Side-chain swaps in an antibody Fv against a BolA family transcriptional regulator

Target, the BolA family protein: MNADTIRELIQSGLPGADVRVLGDDGAHFEAVVIAPQFTGRSLVQRHQQVYACLGERMRAEIHALQLRTLSPEEVHKPS

Starting Fv: VH: EVQLQQSGTVLARPGASVKMSCEASGYTFNVDIIHWVKQRPGQGLEWIGAILTSSGRKSYIQKFKGKAKLTAVTSTTSVYMELSSLTNEDSAVYYCTLSLFGSPEDYWGQGTLVTVSA VL: EIVLTQSPVTLSVTPGDSVSLSCRASRDVGSRLHWFQQTSHESPRLLIKYASTRLSGIPSRFSGSGSGTDFTLSINSVETEDFGMYFCQQDRGSSYTFGGGTKLEIK

Computed backbone of the complex, before any changes:
């Protein structure tokens, strides 16, 4: 399991999203997913959408995937 | 406008370590990923790794694991790269870069020149 | 890891000539191939994003084409400010990689 595979699966499942994944130890990853599909959705709904993009075997292999899910409108807000 | 300001030129001896900084300004983003790139004189560009500033999560290309260490101070716009066990091969200009989410915009720092000599 | 191979290494031309620079990827990168220009000792400048999308402010003499593994940057009627280095870069993978560059120099 590597960051490239995770990114590709999420990108394929969420057309139009900007997806970036960090992690180089094969075990711990963080994905930032900016998707228009997230507008008006709760964090639980967004996370479910991201996990649905992963294959069943891949979901079983991912033990530490942190998610940062944002709609396009949320990206440029002051911190 | 977004700007990436990098720390100044470093002269170092072989075997030493050097720490350089990259500070983003102009926008406050909820999520930033800062990338680092090496360019030896007269040569091409080489990606080193990236750090997510909100969490400190980082990735390195295999060549730079153990050579480079990326850190960020939570709730700041500053990122640091430390290079260890310096050799002549580490003499280069090092850039930090930021590609905005949802935008074609791409920002580069001015570069930090590191010179390693006996 | 995705390797990008640029050719030629050096391209010597006279202002007014039209040129094509090649970038070949070791794996399919779709359209996630970008072109940078580096003139003098300044930071690289993004010219073309996603294989063919010219950024605002980039002269129309620059164009990009290709997808998958074979990409071309074209400069129609080279001007004196165009001499310098050109790099391709991919971000299909989480590890970005750059090509070795093509030097565009005056003949």

The heavy chain lies across the target's strands, where greasy Leu22, Val32 and Ile34 sit among charged Asp18, Arg20 and Glu30. CDR-H1 also reaches the tail from Glu74 to Lys77, while CDR-L3 meets a helix at Asp4 and Arg7. Numbering is sequential along each chain. Antibody residues are marked heavy or light, and unmarked residues are the target's. All structures and binding effects here are computed, not measured.

1. With heavy Ser55 to Asp and heavy Ser99 to Met modeled, the complex is destabilized. In CDR-H2, heavy Ser55 hydrogen-bonds to Glu30, whereas Asp puts one negative charge beside another, a likely penalty. In CDR-H3, heavy Met99 keeps the backbone hydrogen bond to Arg20, though its share of the result is unknown.

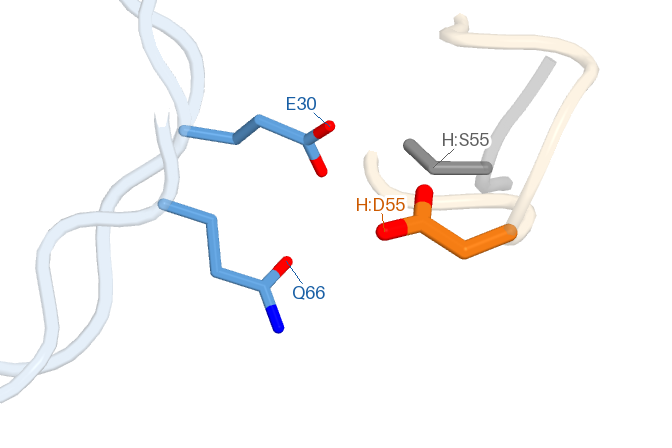
Heavy Ser55 to Asp near Glu30 and Gln66, with the old side chain gray, the new one orange and target residues blue. These views use one predicted model apiece and draw its polar contacts as dashes; a bond that most other predictions lack is treated as absent in the text.

2. The mutant bearing heavy Ser55 to Leu and heavy Ser99 to Thr is predicted to stick worse than the running best, still the starting design. Heavy Leu55 rests against Glu30 and Gln66 but cannot hydrogen-bond to them, probably a poor trade on polar surface. Heavy Thr99 keeps the backbone bond to Arg20, and heavy Asn30 loses some of its hold on the tail.

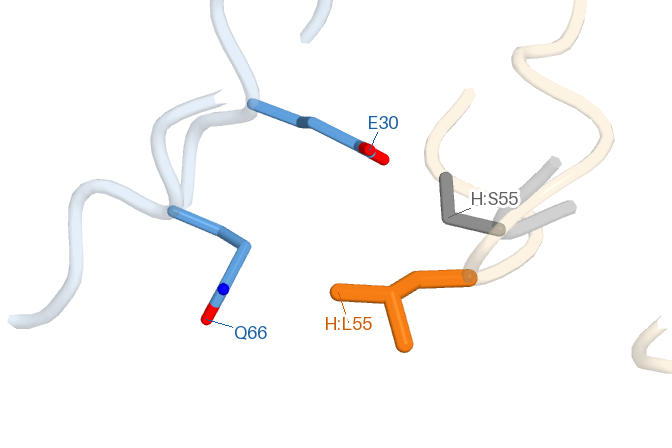
Heavy Ser55 to Leu, with Glu30 and Gln66.

3. The mutant with heavy Arg57 to Trp and heavy Ser59 to Lys is computed to bind far worse. Originally, heavy Arg57 lies on Leu22 and Glu30 and hydrogen-bonds to Gln66, while heavy Ser59 bonds to the Gly23 backbone. Crowding in CDR-H2 is possible, but the new pose is too uncertain to interpret.

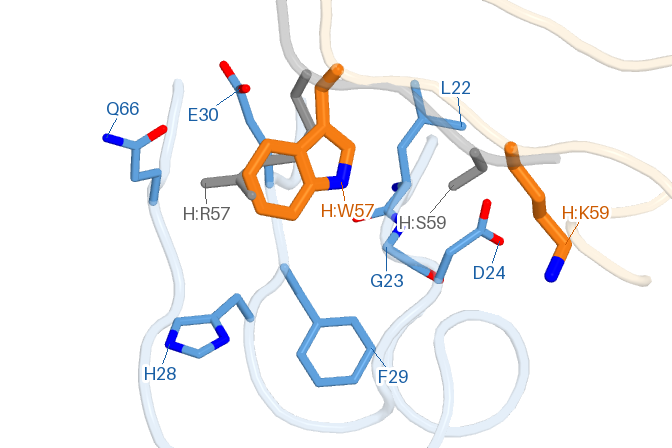
Heavy Arg57 to Trp and heavy Ser59 to Lys, near Leu22, Gly23, Glu30 and Gln66.

4. With heavy Arg57 to Met alone, the antibody should bind about as avidly as the running best. Met gives up the Gln66 hydrogen bond, stays on Leu22 and Glu30, and reaches His28 and Phe29. Packing apparently makes up for the lost charge and bond. The swap is not kept.

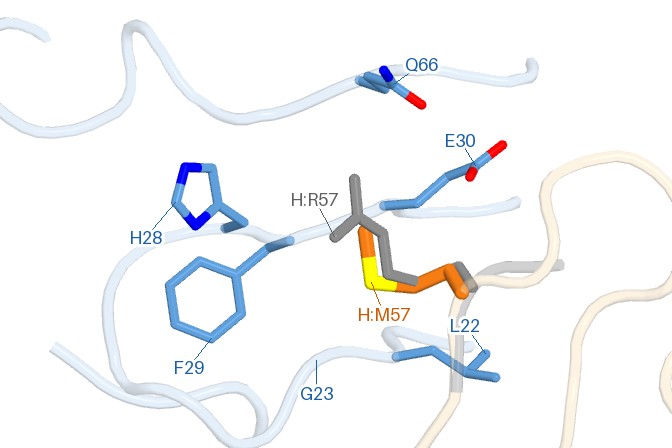
Heavy Arg57 to Met, with Leu22, His28, Phe29, Glu30 and Gln66.

5. Modeling heavy Asn30 to Val, in CDR-H1, leaves the complex about as stable. The hydrogen bond to the Glu74 backbone goes, but the main-chain pairing with Val75 survives, and Val nestles against Val75, His76 and Lys77. This looks like another even exchange, and the running best stands.

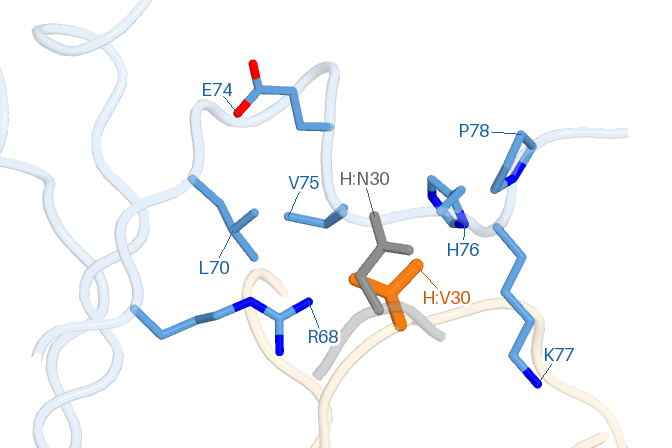
Heavy Asn30 to Val beside Glu74, Val75, His76 and Lys77.

6. The mutant bearing heavy Ser59 to Asn and heavy Phe101 to Gly is expected to stick worse than the running best. Heavy Asn59 preserves the Gly23 bond and adds contact with Leu22. In CDR-H3, heavy Phe101 covers Asp18, Arg20, Val32 and Ile34, a patch that Gly hardly reaches. Uncovering it is the likelier cost, despite a new salt bridge from light Asp91 to Arg20.

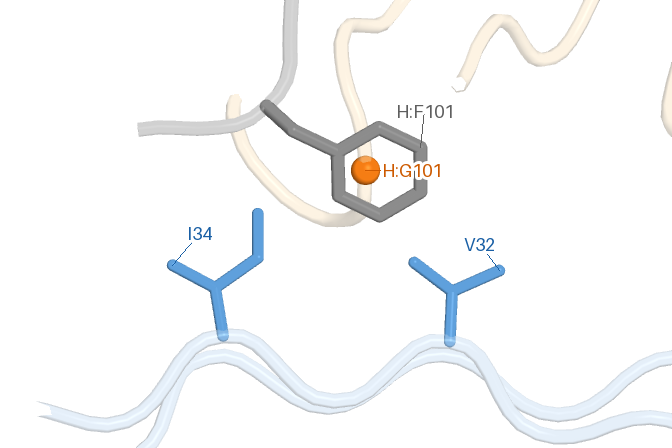
Heavy Phe101 to Gly near Val32 and Ile34, with the old binder laid onto the new pose.

7. The mutant with heavy Arg57 to Tyr and light Asp91 to Gly binds worse in the prediction. Heavy Tyr57 lies on Leu22, Phe29 and Glu30, bonding to the His28 backbone instead of Gln66. In CDR-L3, light Gly91 loses the backbone bond to Arg7, and light Ser94 lets go of Asp4. A more flexible loop may be responsible, but neither swap is isolated.

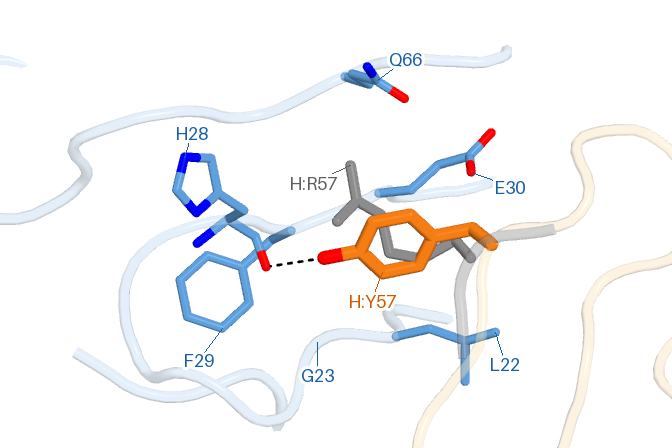
Heavy Arg57 to Tyr, with Leu22, His28, Phe29, Glu30 and Gln66.

8. With light Gly93 to Ser, the antibody should bind more avidly than the running best. The contacts don't explain it: a backbone bond to Arg7 disappears, and Ser only grazes Asp4. Replacing Gly might stiffen CDR-L3. This mutant becomes the running best.

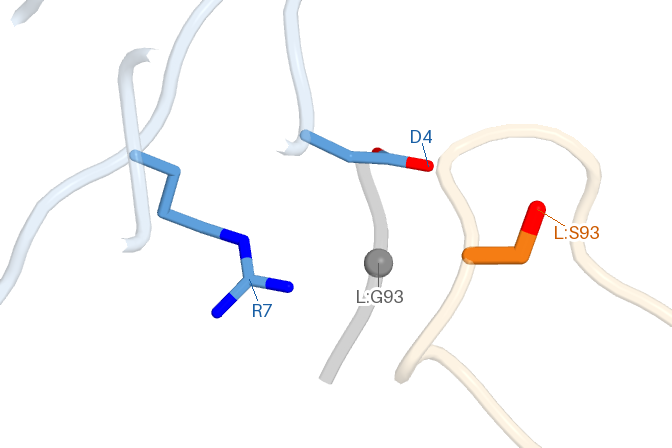
Light Gly93 to Ser, with Asp4 and Arg7.

9. Modeling heavy Asn30 to Thr with light Arg32 to Ser destabilizes the complex. Heavy Thr30 still bonds to the Glu74 and Val75 backbone but loses contact with Arg68, Leu70 and Lys77. In CDR-L1, light Ser32 removes a positive charge near Arg7 and makes no lasting contact. Any relief seems outweighed, especially as heavy Ser99 and heavy Leu100 lose their backbone bonds to Arg20.

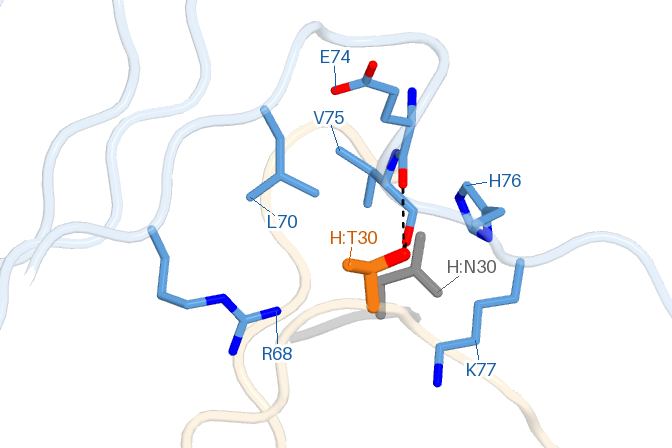
Heavy Asn30 to Thr, with Arg68, Leu70, Glu74, Val75 and Lys77.

10. The mutant bearing heavy Thr28 to Tyr and heavy Ser99 to Tyr is predicted to stick worse than the running best. In CDR-H1, heavy Tyr28 reaches Ser79, where Thr only brushed Lys77. Heavy Tyr99 leans on Arg20 and hydrogen-bonds to it, but heavy Leu100 loses its own Arg20 bond and heavy Ile33 leaves Leu22. The rings may displace their neighbors.

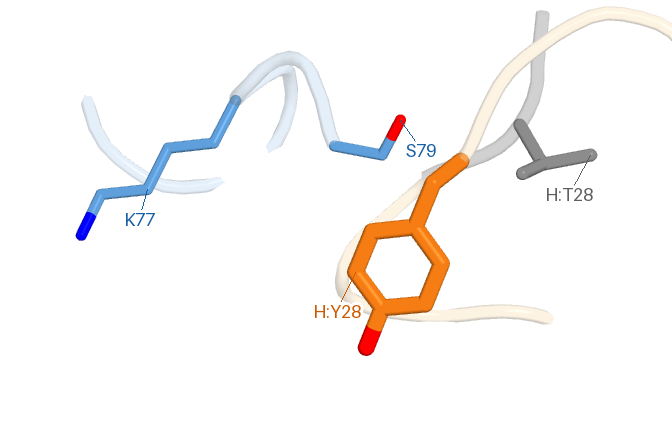
Heavy Thr28 to Tyr near Lys77 and Ser79, with the old binder laid onto the new pose.

11. The light Asp91 to Leu mutant is computed to bind worse. Both side chains make only glancing contact with Arg7, so direct contacts explain little. Heavy Leu100 loses its backbone bond to Arg20, suggesting an indirect effect on CDR-H3.

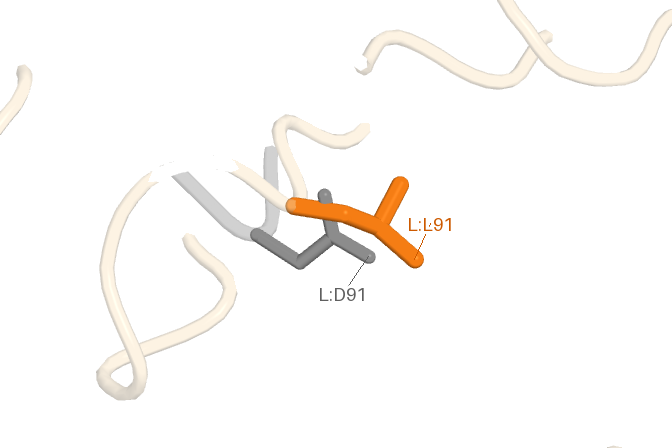
Light Asp91 to Leu, with no target residue close enough to draw.

12. With heavy Arg57 to Met and heavy Ser99 to Glu, the antibody should bind more avidly than the running best. Heavy Met57 again trades the Gln66 bond for packing on His28 and Phe29. Heavy Glu99 replaces a backbone bond to Arg20 with a salt bridge. Since the Met swap was neutral alone, the charge pairing probably helps, although that comparison used an earlier background. Both swaps carry forward.

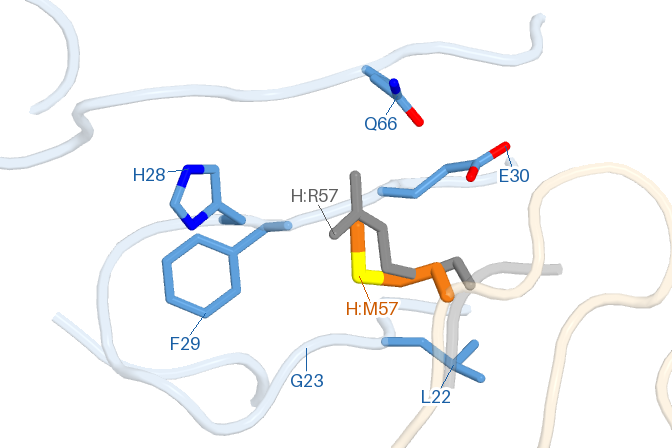
Heavy Arg57 to Met among Leu22, His28, Phe29, Glu30 and Gln66.

13. With heavy Ser59 to Ile and heavy Phe101 to Asn modeled, the complex is destabilized. Heavy Ile59 touches Leu22 and Asp24 but forfeits the Gly23 bond. Heavy Asn101 abandons the patch around Val32 and Ile34 for Val75, and CDR-H1 loses tail contacts. A short polar side chain seems poor cover for that patch, though either swap could contribute.

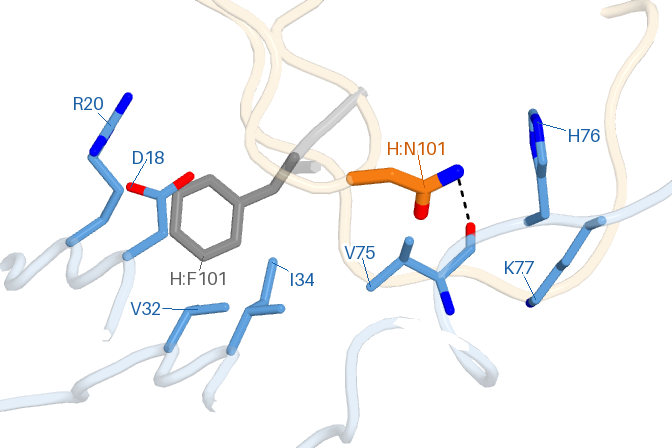
Heavy Phe101 to Asn, with Asp18, Arg20, Val32, Ile34 and Val75.

14. The mutant bearing heavy Phe29 to Leu and heavy Ile51 to Phe is expected to stick far worse than the running best. In CDR-H1, heavy Phe29 rests on Val75 and His76; Leu makes no stable contact, and neighboring heavy Asn30 loses its bonds to both. The ring may brace this loop against the tail. Heavy position 51 only skims Leu22 either way, but added bulk there could distort CDR-H2.

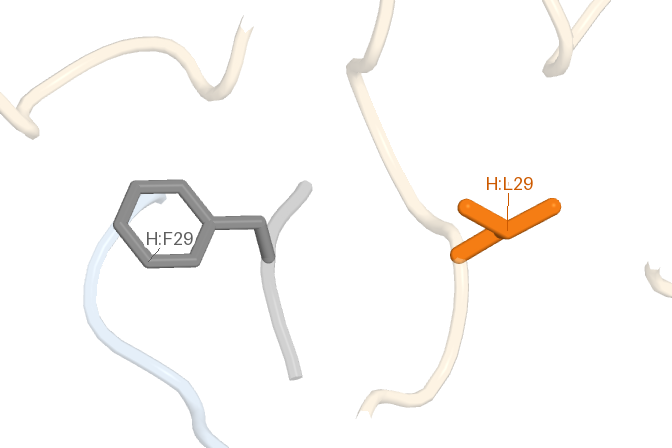
Heavy Phe29 to Leu, with the old binder laid onto the new pose and no target residue close enough to draw.

15. The mutant with heavy Phe29 to Tyr and heavy Phe101 to Met binds better in the prediction. Heavy Tyr29 keeps a ring on Val75 and His76, and heavy Met101 covers the same Asp18, Val19, Arg20, Val32 and Ile34 as Phe. The fit may be subtly closer, since heavy Thr28 gains a hydrogen bond to His76 and heavy Glu99 now also packs against Arg20. The swaps share the credit, and both are kept.

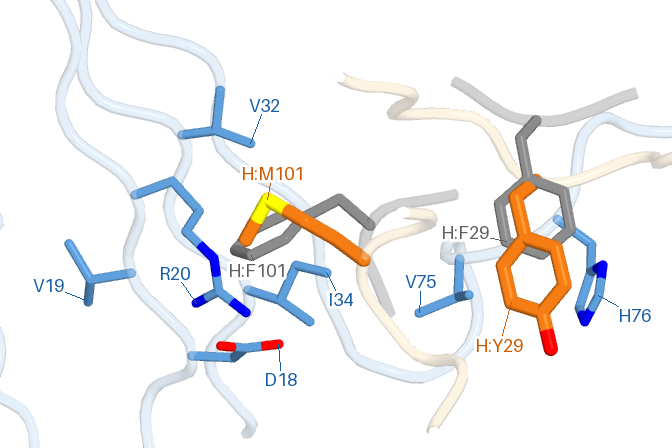
Heavy Phe101 to Met and heavy Phe29 to Tyr, with Arg20, Val32, Ile34, Val75 and His76.

16. With heavy Thr28 to Tyr and heavy Asn30 to Asp, the antibody should bind less avidly than the running best. Heavy Tyr28 pairs with the Ser79 backbone, giving up bonds to His76 and Lys77. Heavy Asp30 keeps Arg68 and Leu70 and bonds to His76, but loses Glu74, Val75 and Lys77. Unlike Asn, its side chain cannot donate to backbone carbonyls, which may loosen the tail.

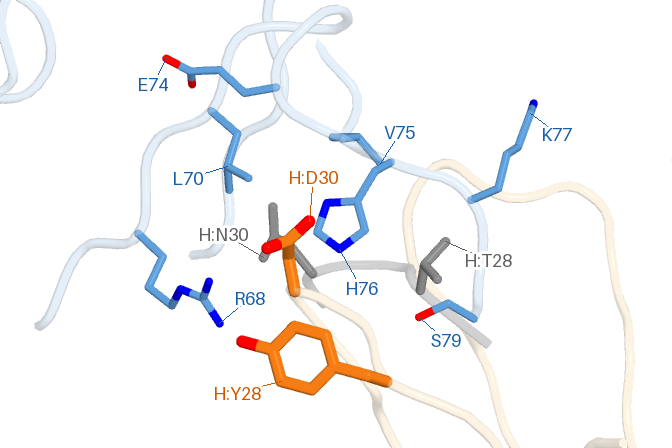
Heavy Asn30 to Asp and heavy Thr28 to Tyr, along Glu74 to Lys77 and Ser79.

17. Modeling heavy Ile33 to Gly with light Arg32 to Lys strongly destabilizes the complex. In CDR-H1, heavy Ile33 lies against Arg20; Gly loses that contact, and heavy Glu99 stops packing there too. Light Lys32 keeps a positive charge near Arg7 and Arg20, so lost support for Arg20 is the likelier cause, though unproven.

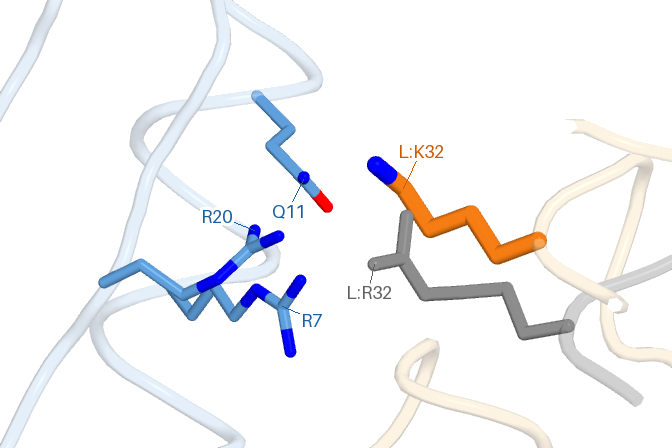
Light Arg32 to Lys, with Arg7, Gln11 and Arg20.

The best design overall is mutant 15, carrying light Gly93 to Ser, heavy Phe29 to Tyr, heavy Arg57 to Met, heavy Ser99 to Glu and heavy Phe101 to Met. It is predicted to bind far better than the start, with a confidently modeled interface.

Final Fv: VH: EVQLQQSGTVLARPGASVKMSCEASGYTYNVDIIHWVKQRPGQGLEWIGAILTSSGMKSYIQKFKGKAKLTAVTSTTSVYMELSSLTNEDSAVYYCTLELMGSPEDYWGQGTLVTVSA VL: EIVLTQSPVTLSVTPGDSVSLSCRASRDVGSRLHWFQQTSHESPRLLIKYASTRLSGIPSRFSGSGSGTDFTLSINSVETEDFGMYFCQQDRSSSYTFGGGTKLEIK

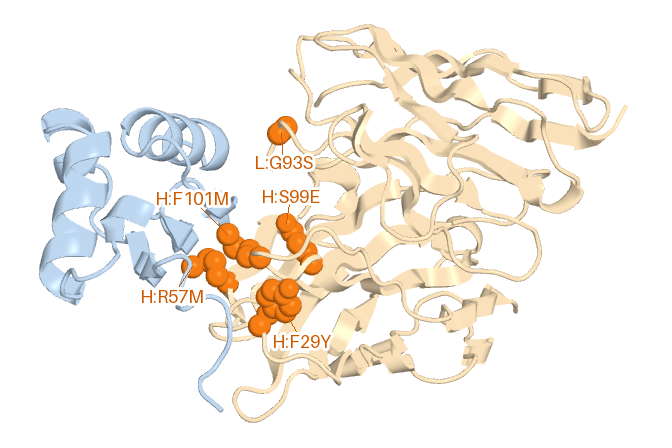
The final complex, with the target pale blue, the binder pale orange and side chains that differ from the start as orange spheres.

So what does this target want? On the strands, the predictions favor surrounding Arg20 with an acid at heavy 99 and a hydrophobic side chain at heavy 33, and covering Val32 and Ile34 with a sizable nonpolar residue such as Met at heavy 101. Small hydroxyls at heavy 55 and 59 suit Glu30 and the Gly23 backbone, while heavy 57 accepts Met or Arg over Leu22. Along the tail, they favor Thr at heavy 28, an aromatic at heavy 29 and a heavy 30 that pairs with the Val75 backbone, as Asn does. At the helix, they favor keeping light Asp91 and having Ser at light 93, which joins light Ser94 in bonding to Asp4 in the final model.

They discourage an acid beside Glu30, stripping heavy 33 or 101 down to Gly, removing the ring at heavy 29, and Tyr at heavy 28. Those warnings all come from paired swaps, so treat them as inferences.